Designing an antibody Fv against a DUF2528 family protein

The binder covers a surface of the target, a DUF2528 family protein from Pseudomonadota, made of several strands, neighboring loops and short helical stretches.

Target sequence: MSNIKTYAVKATWFNDAEVTLQVDLDLLTTELATEINTFWSSADSRLAAEDDDVVRAVIRMFGARAISLAMEQGGWDFSNQAYVVGLRTAQEVIDSYGEGWPNAKDLGISVIHAAAESVGFDDVELEAA

Starting Fv: VH: QVQLQESGPGLVKPSQTLSLTCSFSGFSFDPDGAAVGWIRQPSGKGLEWLAHIDWNDVKLYNPSLKSRLTISKDTSKNQVSLKITSVTAADTAVYFCAHINLGYNVFDYWGQGTLVTVSS VL: DIQMTQSTSSLSASVGDRVTITCRASQSIDDYLNWYQQKPGKAVKLLIYYADSLQSGVPSRFSGSGSGTDYTLTISSLQQEDFATYFCQQNYDYPLTFGQGTKLEIK

This is the structural model for those sequences.
């Protein structure tokens, strides 16, 4: 029987940016999450930020990367048919790391919603220093 | 346990609006992150995806039918509704509603279907 | 739109037989392929998702395989209750589309 949980990862600085992740906790085990977390620098800081819950630390790290990738790609808007939910979007996030993550089928994280806007010309102001 | 049940009018005259209701139990839109979709099957033919609506009220429609379709949900009643305007004989089919597992984007639990006949 | 083709519309077999049902996509779909079982008057049942992952509660005699454009559903030892119509469906891109179905008849 699958142990599925849903998580929202929201940007603290950019109030519209968020992703919603569905996580299979039978796949994203403490062991796998530890391997992923310790592969990347700042592992102790991420773990401490999530009260020593390494699974939450990995989910939060994934979500932060997903928001960043969405902004890089000009924004994501799952309200139209240009984006397919689930493992396909999760695989794009994994691929953006290049290494240190298993493929989406083995990881247990999927993306079921995303709303993140890129920063455009009209979102910024020019000021002389 | 997930269960879905379709209800509809049985018989609809051409040019009228077909209204369908899906009543479900065993999941909710919040906090489960669920979605519900509609699929139809004309007699002796394949299945055709019509629309789905998710927990975040995102609505997706089959583009070939989009101008005639309206999907909505009532989360307090655990119901999803589909309307198809300006029906013709080509809309005669068995109509299914189904739970969508958004993580894998699959129709993992279906109702048993309801027959709608469009007849002059 | 991605067209899904099941070239065999009807197939006869005996209890105990190994049965394969094929499905072809009009373009590569990267294993985003699902299999469903339909019996008259019954709810449709998900069997296989993501080409080869078995849905919970589905007997292990069912398996999926394939890649790219060509996919198969296999029943390793056919049982009386496996008499049904089987549909493939792609969820690689919208609109979501189904094959026309393969009816499995037991001799």
């Amino acid at each position: 029987m699958s142990n599925i949980k849903t998580y929202a990862v929201k940007a603290t600085w950019f109030n519209d940016a968020e992703v919603t992740l569905q996580v299979d906790l039978d796949l994203l085990t403490t062991e796998l999450a530890t391997e992923i977390n310790t592969f990347w620098s700042s592992a102790d800081s991420r773990l401490a930020a999530e009260d020593d819950d390494v699974v939450r630390a990995v989910i939060r790290m994934f979500g932060a990367r997903a928001i960043s990738l969405a902004m890089e790609q000009g924004g994501w808007d799952f309200s139209n048919q240009a984006y397919v939910v689930g493992l396909r979007t999760a695989q794009e996030v994994i691929d953006s790391y290049g290494e240190g993550w298993p493929n989406a089928k083995d990881l247990g994280i999927s993306v079921i919603h995303a709303a993140a806007e890129s920063v455009g010309f009209d979102d910024v102001e020019l000021e002389a220093a | 346990q997930v269960q879905l049940q379709e209800s509809g009018p049985g018989l609809v005259k051409p040019s009228q609006t077909l209204s369908l209701t899906c009543s479900f139990s065993g999941f909710s839109f919040d906090p489960d992150g669920a979605a519900v979709g509609w699929i139809r099957q004309p007699s002796g033919k394949g299945l055709e995806w019509l629309a789905h609506i998710d927990w975040n009220d995102v609505k997706l429609y089959n583009p070939s039918l989009k101008s005639r379709l309206t999907i909505s949900k009532d989360t307090s009643k655990n119901q999803v509704s589909l309307k198809i305007t300006s029906v013709t004989a080509a809309d005669t089919a068995v109509y299914f509603c189904a739970h969508i597992n958004l993580g894998y984007n699959v129709f993992d639990y279906w109702g048993q279907g309801t027959l709608v006949t469009v007849s002059s | 739109d991605i067209q899904m083709t099941q070239s065999t519309s009807s197939l006869s077999a005996s209890v105990g037989d190994r049965v394969t049902i094929t499905c072809r996509a009009s373009q590569s779909i990267d294993d985003y392929l699902n299999w469903y079982q339909q019996k008259p008057g019954k709810a449709v049942k998900l069997l296989i998702y993501y080409a080869d992952s078995l849905q919970s509660g589905v007997p292990s005699r069912f398996s999926g395989s394939g890649s790219g454009t060509d996919y198969t559903l296999t029943i390793s030892s056919l049982q009386q209750e496996d008499f049904a119509t089987y549909f493939c469906q792609q969820n690689y891109d919208y609109p979501l589309t189904f094959g026309q179905g393969t009816k499995l008849e037991i001799k």

Nothing here is measured: structures and outcomes alike are computational predictions. Numbering is sequential along each chain. Binder residues carry VH or VL, and all others belong to the target. Each design mutates the best so far, called the parent sequence.

Problem: VH Trp55 lies against Thr20 and His113, VH Leu102 touches Ile112, and VL Asp52 forms a salt bridge with Lys105. Does VH p.Trp55Leu/VH p.Leu102Lys/VL p.Asp52Ala enhance binding?

Solution: No, it reduces predicted binding. VH Lys102 still reaches Ile112, but the other two positions disengage. Losing aromatic packing and a charge pair may both contribute.

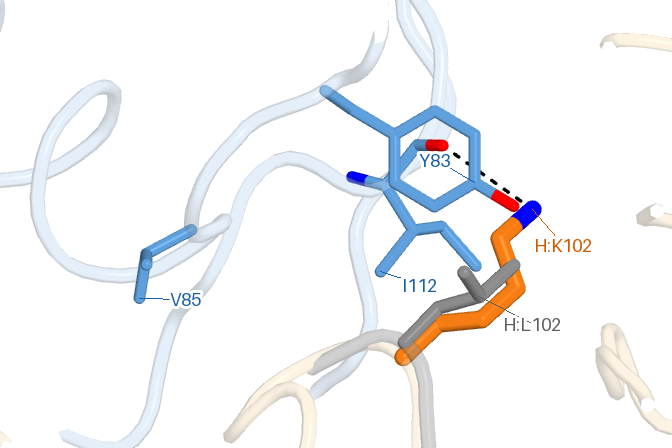
VH p.Leu102Lys, with the old side chain gray, the new one orange, and target Tyr83, Val85 and Ile112 blue. These views use one predicted model apiece and draw its polar contacts as dashes; some don't hold up in repeat predictions, and the text doesn't count them.

Problem: VL Asp52 pairs with Lys105, which VL Ser53 grazes, and VL Tyr92 rests on Arg88. True or false: VL p.Asp52Trp/VL p.Ser53Asp/VL p.Tyr92Val would outperform the parent sequence.

Solution: False, it is predicted to underperform. VL Asp53 takes over the salt bridge, but VL Val92 loses the packing and a backbone hydrogen bond with Arg88, perhaps because valine is too short.

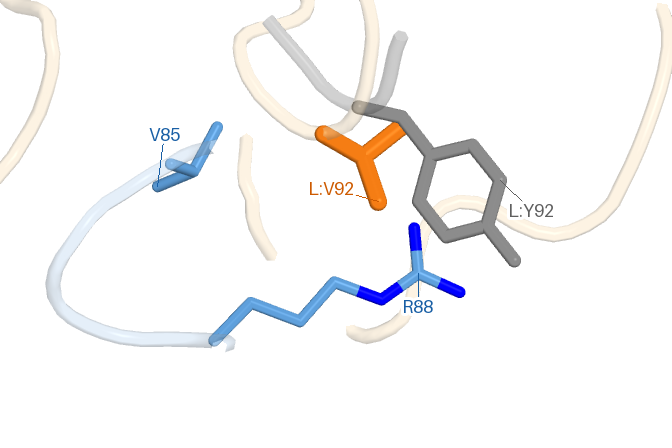
VL p.Tyr92Val beside Val85 and Arg88.

Problem: VH Gly33 skims Gln22 and Ile112, VH Val58 touches Ser79, and VL Tyr50 lies against Leu87 and Lys105. Does VH p.Gly33Ser/VH p.Val58Asn/VL p.Tyr50Met leave binding better or worse?

Solution: Better, by prediction, and this becomes the parent sequence. VH Asn58 hydrogen-bonds to His113, as the VL Met50 backbone does to Lys105. Adding polar contacts while keeping the packing may help, though no single mutation can be credited.

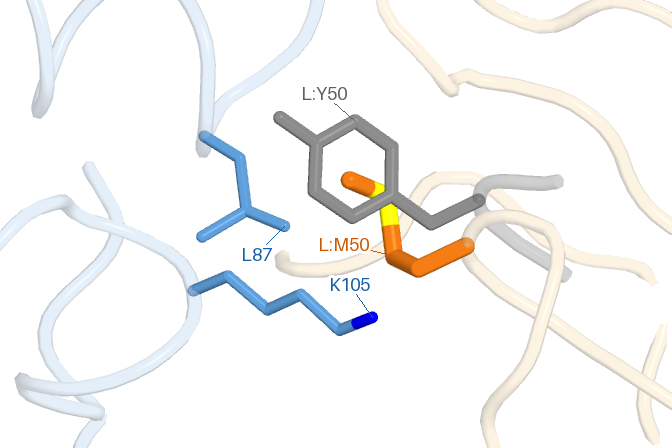
VL p.Tyr50Met beside Leu87 and Lys105.

Problem: VL Tyr92 holds Arg88 through packing and a backbone hydrogen bond. Would one anticipate VL p.Tyr92Trp to bind less well?

Solution: No, better binding is predicted, and the mutation is kept. Both contacts persist, and the broader ring may suit arginine's flat guanidinium group. Elsewhere, VL Asp31 pairs with Lys105, while VL Gln55 and VL Ser56 bond to the Met1 backbone.

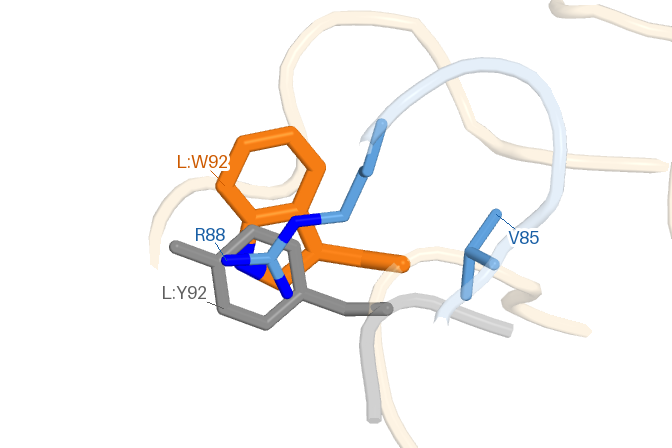
VL p.Tyr92Trp beside Val85 and Arg88.

Problem: VH Trp55 covers Thr20, Ile112 and His113, VH Asn101 touches Met1 and hydrogen-bonds to Gln22, and VL Asn91 has no stable partner. Does VH p.Trp55Gln/VH p.Asn101Ile/VL p.Asn91Tyr enhance binding?

Solution: No, modelled binding falls. VH Gln55 disengages, VH Ile101 meets Met1 and Ile4 without bonding to Gln22, and VL Tyr91 only brushes the target. The lost ring and hydrogen bond are plausible causes.

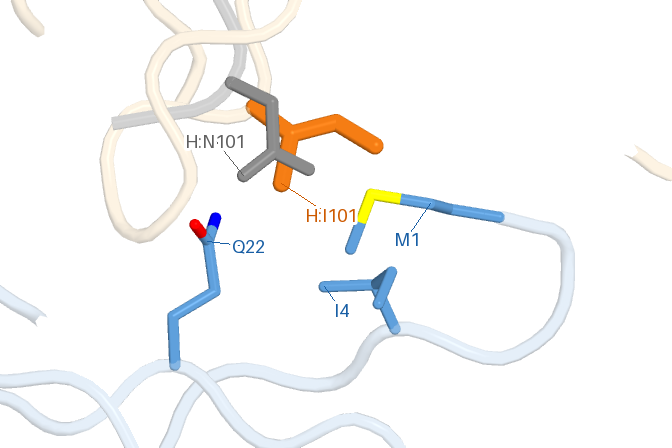
VH p.Asn101Ile beside Met1, Ile4 and Gln22.

Problem: VL Tyr94 sits against Val84. True or false: VL p.Tyr94Leu would outperform the parent sequence.

Solution: False, it is expected to underperform. Leucine contacts Tyr83 instead, and VH Tyr104 loses its hydrogen bond to Asp24. The aromatic ring may fit this target loop better.

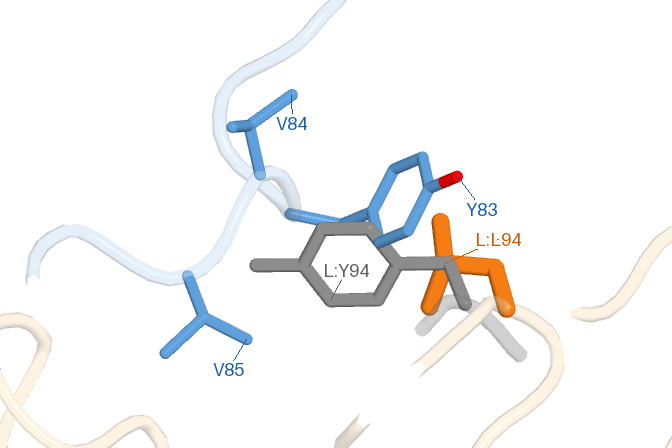
VL p.Tyr94Leu beside Tyr83, Val84 and Val85.

Problem: VH Leu102, in CDR-H3, makes a hydrophobic contact with Ile112. Does VH p.Leu102Val leave binding better or worse?

Solution: Far worse, in the prediction. Valine still touches Ile112, so the contacts do not explain so large a drop.

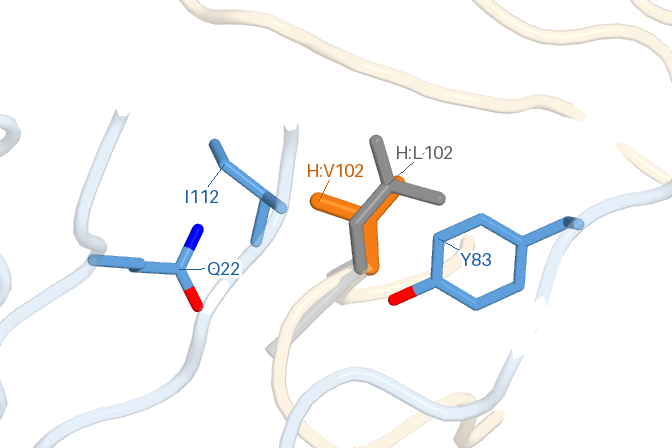
VH p.Leu102Val beside Gln22, Tyr83 and Ile112.

Problem: VL Asp31 forms a salt bridge with Lys105. Would one anticipate VL p.Asp31Tyr to bind less well?

Solution: No, comparable binding is predicted, and the parent sequence stays. Tyrosine lies against Lys105, apparently making up in packing for the lost charge pair.

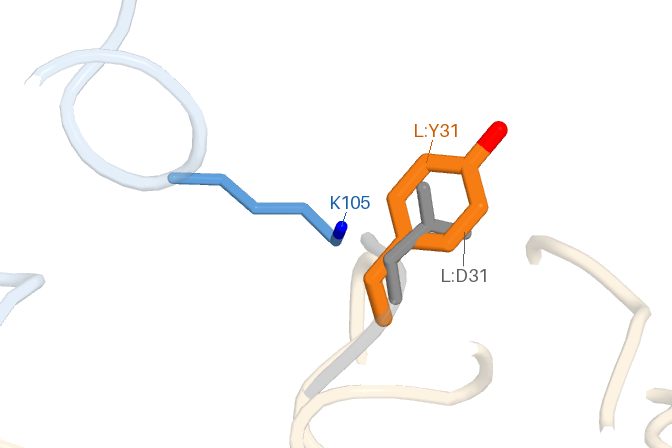
VL p.Asp31Tyr beside Lys105.

Problem: VH Asn58 touches Ser79, VH Asn101 contacts Met1 and Gln22, and VH Gly103 bonds backbone to backbone with Leu87. Does VH p.Asn58Gln/VH p.Asn101Arg/VH p.Gly103Ser enhance binding?

Solution: No, it greatly reduces predicted binding. VH Gln58 bonds to the Phe78 backbone, and VH Ser103 to Gln22 and Ser110. However, VH Arg101 shifts to Ile4 and contacts with Met1 fall away, which may outweigh those gains.

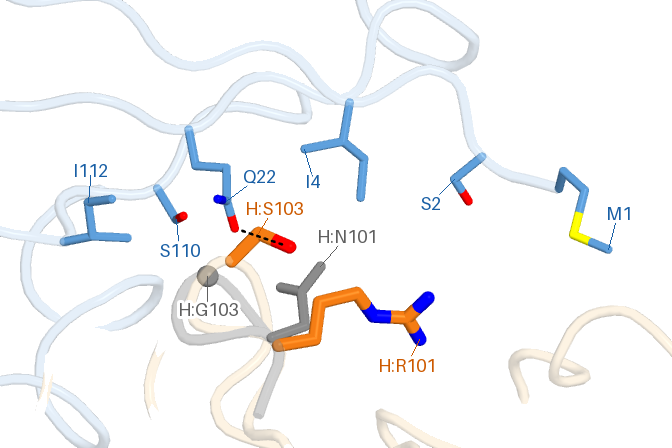
VH p.Gly103Ser/VH p.Asn101Arg beside Met1, Ser2, Ile4, Gln22, Ser110 and Ile112.

Problem: VH Asn101 rests on Met1 and hydrogen-bonds to Gln22. True or false: VH p.Asn101Arg alone would outperform the parent sequence.

Solution: False, it is predicted to underperform badly. Arginine only grazes Ser2 and Gln22, and VH Tyr104 lets go of Met1 and Asp24. The long, charged side chain probably fits poorly beside the target's N-terminus.

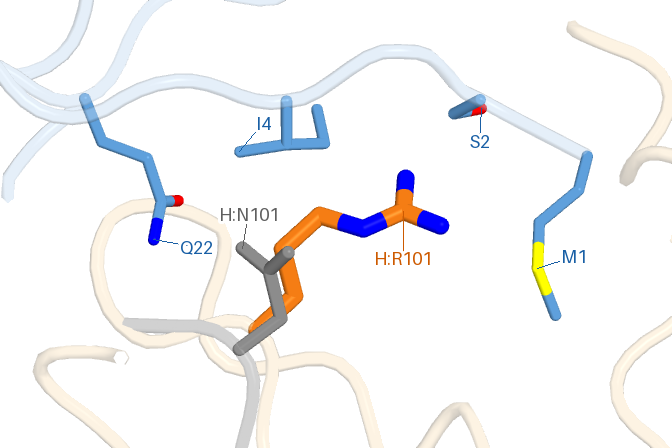
VH p.Asn101Arg beside Met1, Ser2, Ile4 and Gln22.

Problem: VH Gly103 shares a backbone hydrogen bond with Leu87. Does VH p.Gly103His leave binding better or worse?

Solution: Better, as modelled, and this becomes the parent sequence. Histidine keeps that bond, adds others to Gln22 and Ser110, and nestles among Ile4, Leu87, Gly108 and Ile109. It seems to fill a partly polar hollow that glycine leaves empty.

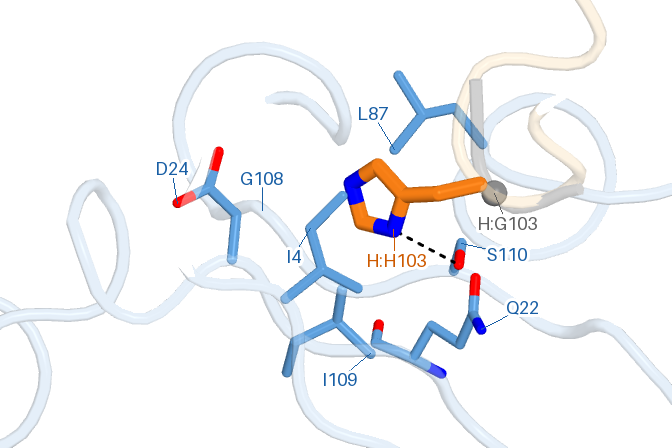
VH p.Gly103His beside Ile4, Gln22, Asp24, Leu87, Gly108, Ile109 and Ser110.

Problem: VH His103 packs broadly and bonds to Gln22, Leu87 and Ser110. Would one anticipate VH p.His103Thr to bind less well?

Solution: Yes, far weaker binding is predicted. Threonine still bonds to Gln22 and Ser110 but loses Leu87 and most of the packing, suggesting that those bonds cannot substitute for filling the space.

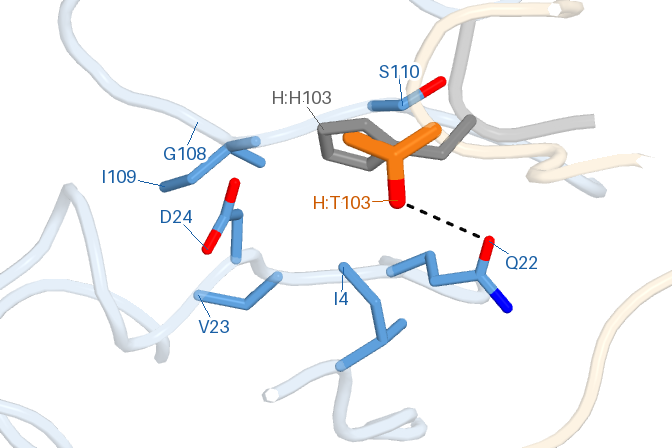
VH p.His103Thr beside Ile4, Gln22, Val23, Asp24, Gly108, Ile109 and Ser110.

Problem: The VH Lys59 backbone bonds to Ser79, VH Leu102 touches Val85 and Ile112, and VL Ser56 brushes Met1. Does VH p.Lys59Ile/VH p.Leu102Ile/VL p.Ser56Arg enhance binding?

Solution: No, computed binding declines. VH Ile59 loses Ser79, VH Ile102 keeps only Ile112, and VL Arg56 gains nothing. VL Asp93 also loses its salt bridge with Arg88. Any of these losses could matter.

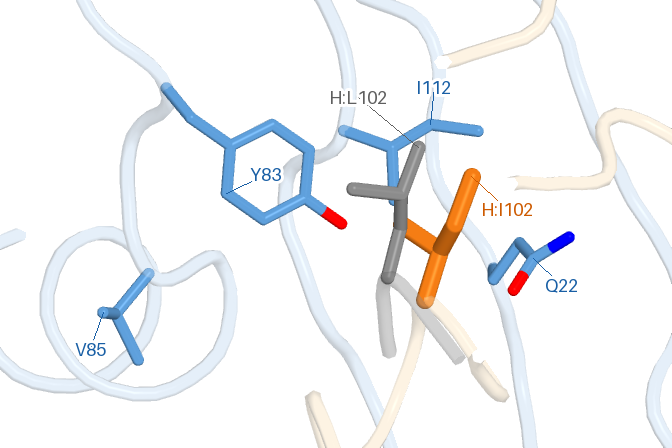
VH p.Leu102Ile beside Gln22, Tyr83, Val85 and Ile112.

Problem: VH Leu60 lies against Ser79 and Gln81. True or false: VH p.Leu60Asn would outperform the parent sequence.

Solution: False, the two are predicted to roughly tie, so the parent sequence stays. Asparagine touches Tyr83 and bonds to its backbone, while VL Tyr94 loses Val84. Gains and losses appear to cancel.

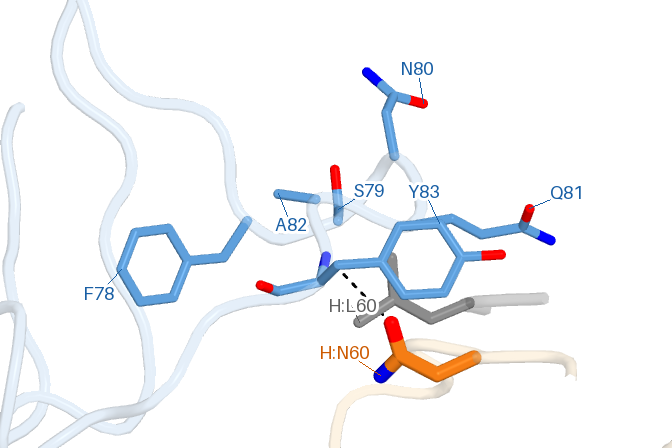
VH p.Leu60Asn beside Phe78, Ser79, Asn80, Gln81, Ala82 and Tyr83.

The best design overall carries VH p.Gly33Ser/VH p.Val58Asn/VH p.Gly103His/VL p.Tyr50Met/VL p.Tyr92Trp. It is predicted to bind far better than the start, through a confidently modelled interface.

Final Fv: VH: QVQLQESGPGLVKPSQTLSLTCSFSGFSFDPDSAAVGWIRQPSGKGLEWLAHIDWNDNKLYNPSLKSRLTISKDTSKNQVSLKITSVTAADTAVYFCAHINLHYNVFDYWGQGTLVTVSS VL: DIQMTQSTSSLSASVGDRVTITCRASQSIDDYLNWYQQKPGKAVKLLIYMADSLQSGVPSRFSGSGSGTDYTLTISSLQQEDFATYFCQQNWDYPLTFGQGTKLEIK

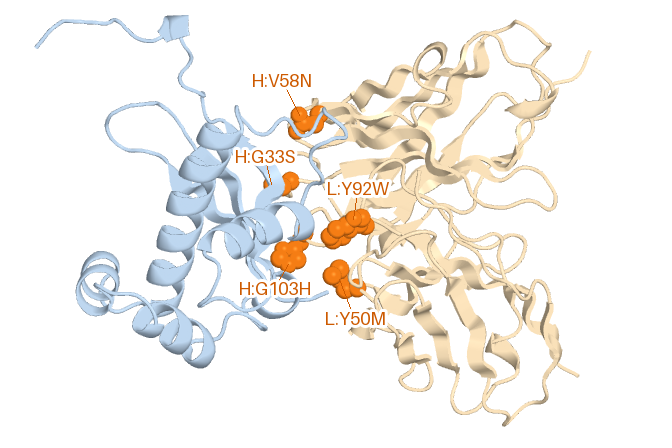
The final complex, with the target pale blue, the binder pale orange, and side chains that differ from the start as orange spheres.

Against this target, the predictions favor a closely fitted CDR-H3: compact, polar VH Asn101, VH Leu102 against Val85 and Ile112, and a hydrogen-bonding ring, VH His103, beside Gln22 and Ser110. Around it they favor aromatics, with VL Trp92 on Arg88 and VL Tyr94 on Val84. Support for VH Trp55 over His113, VH Asn58 by Ser79, and VL Met50 and VL Asp52 at Lys105 comes only from combined mutations. VL position 31 tolerates tyrosine, and VH position 60 asparagine. Above all, the predictions argue against arginine at VH 101, valine at VH 102, and shrinking VH His103 to threonine.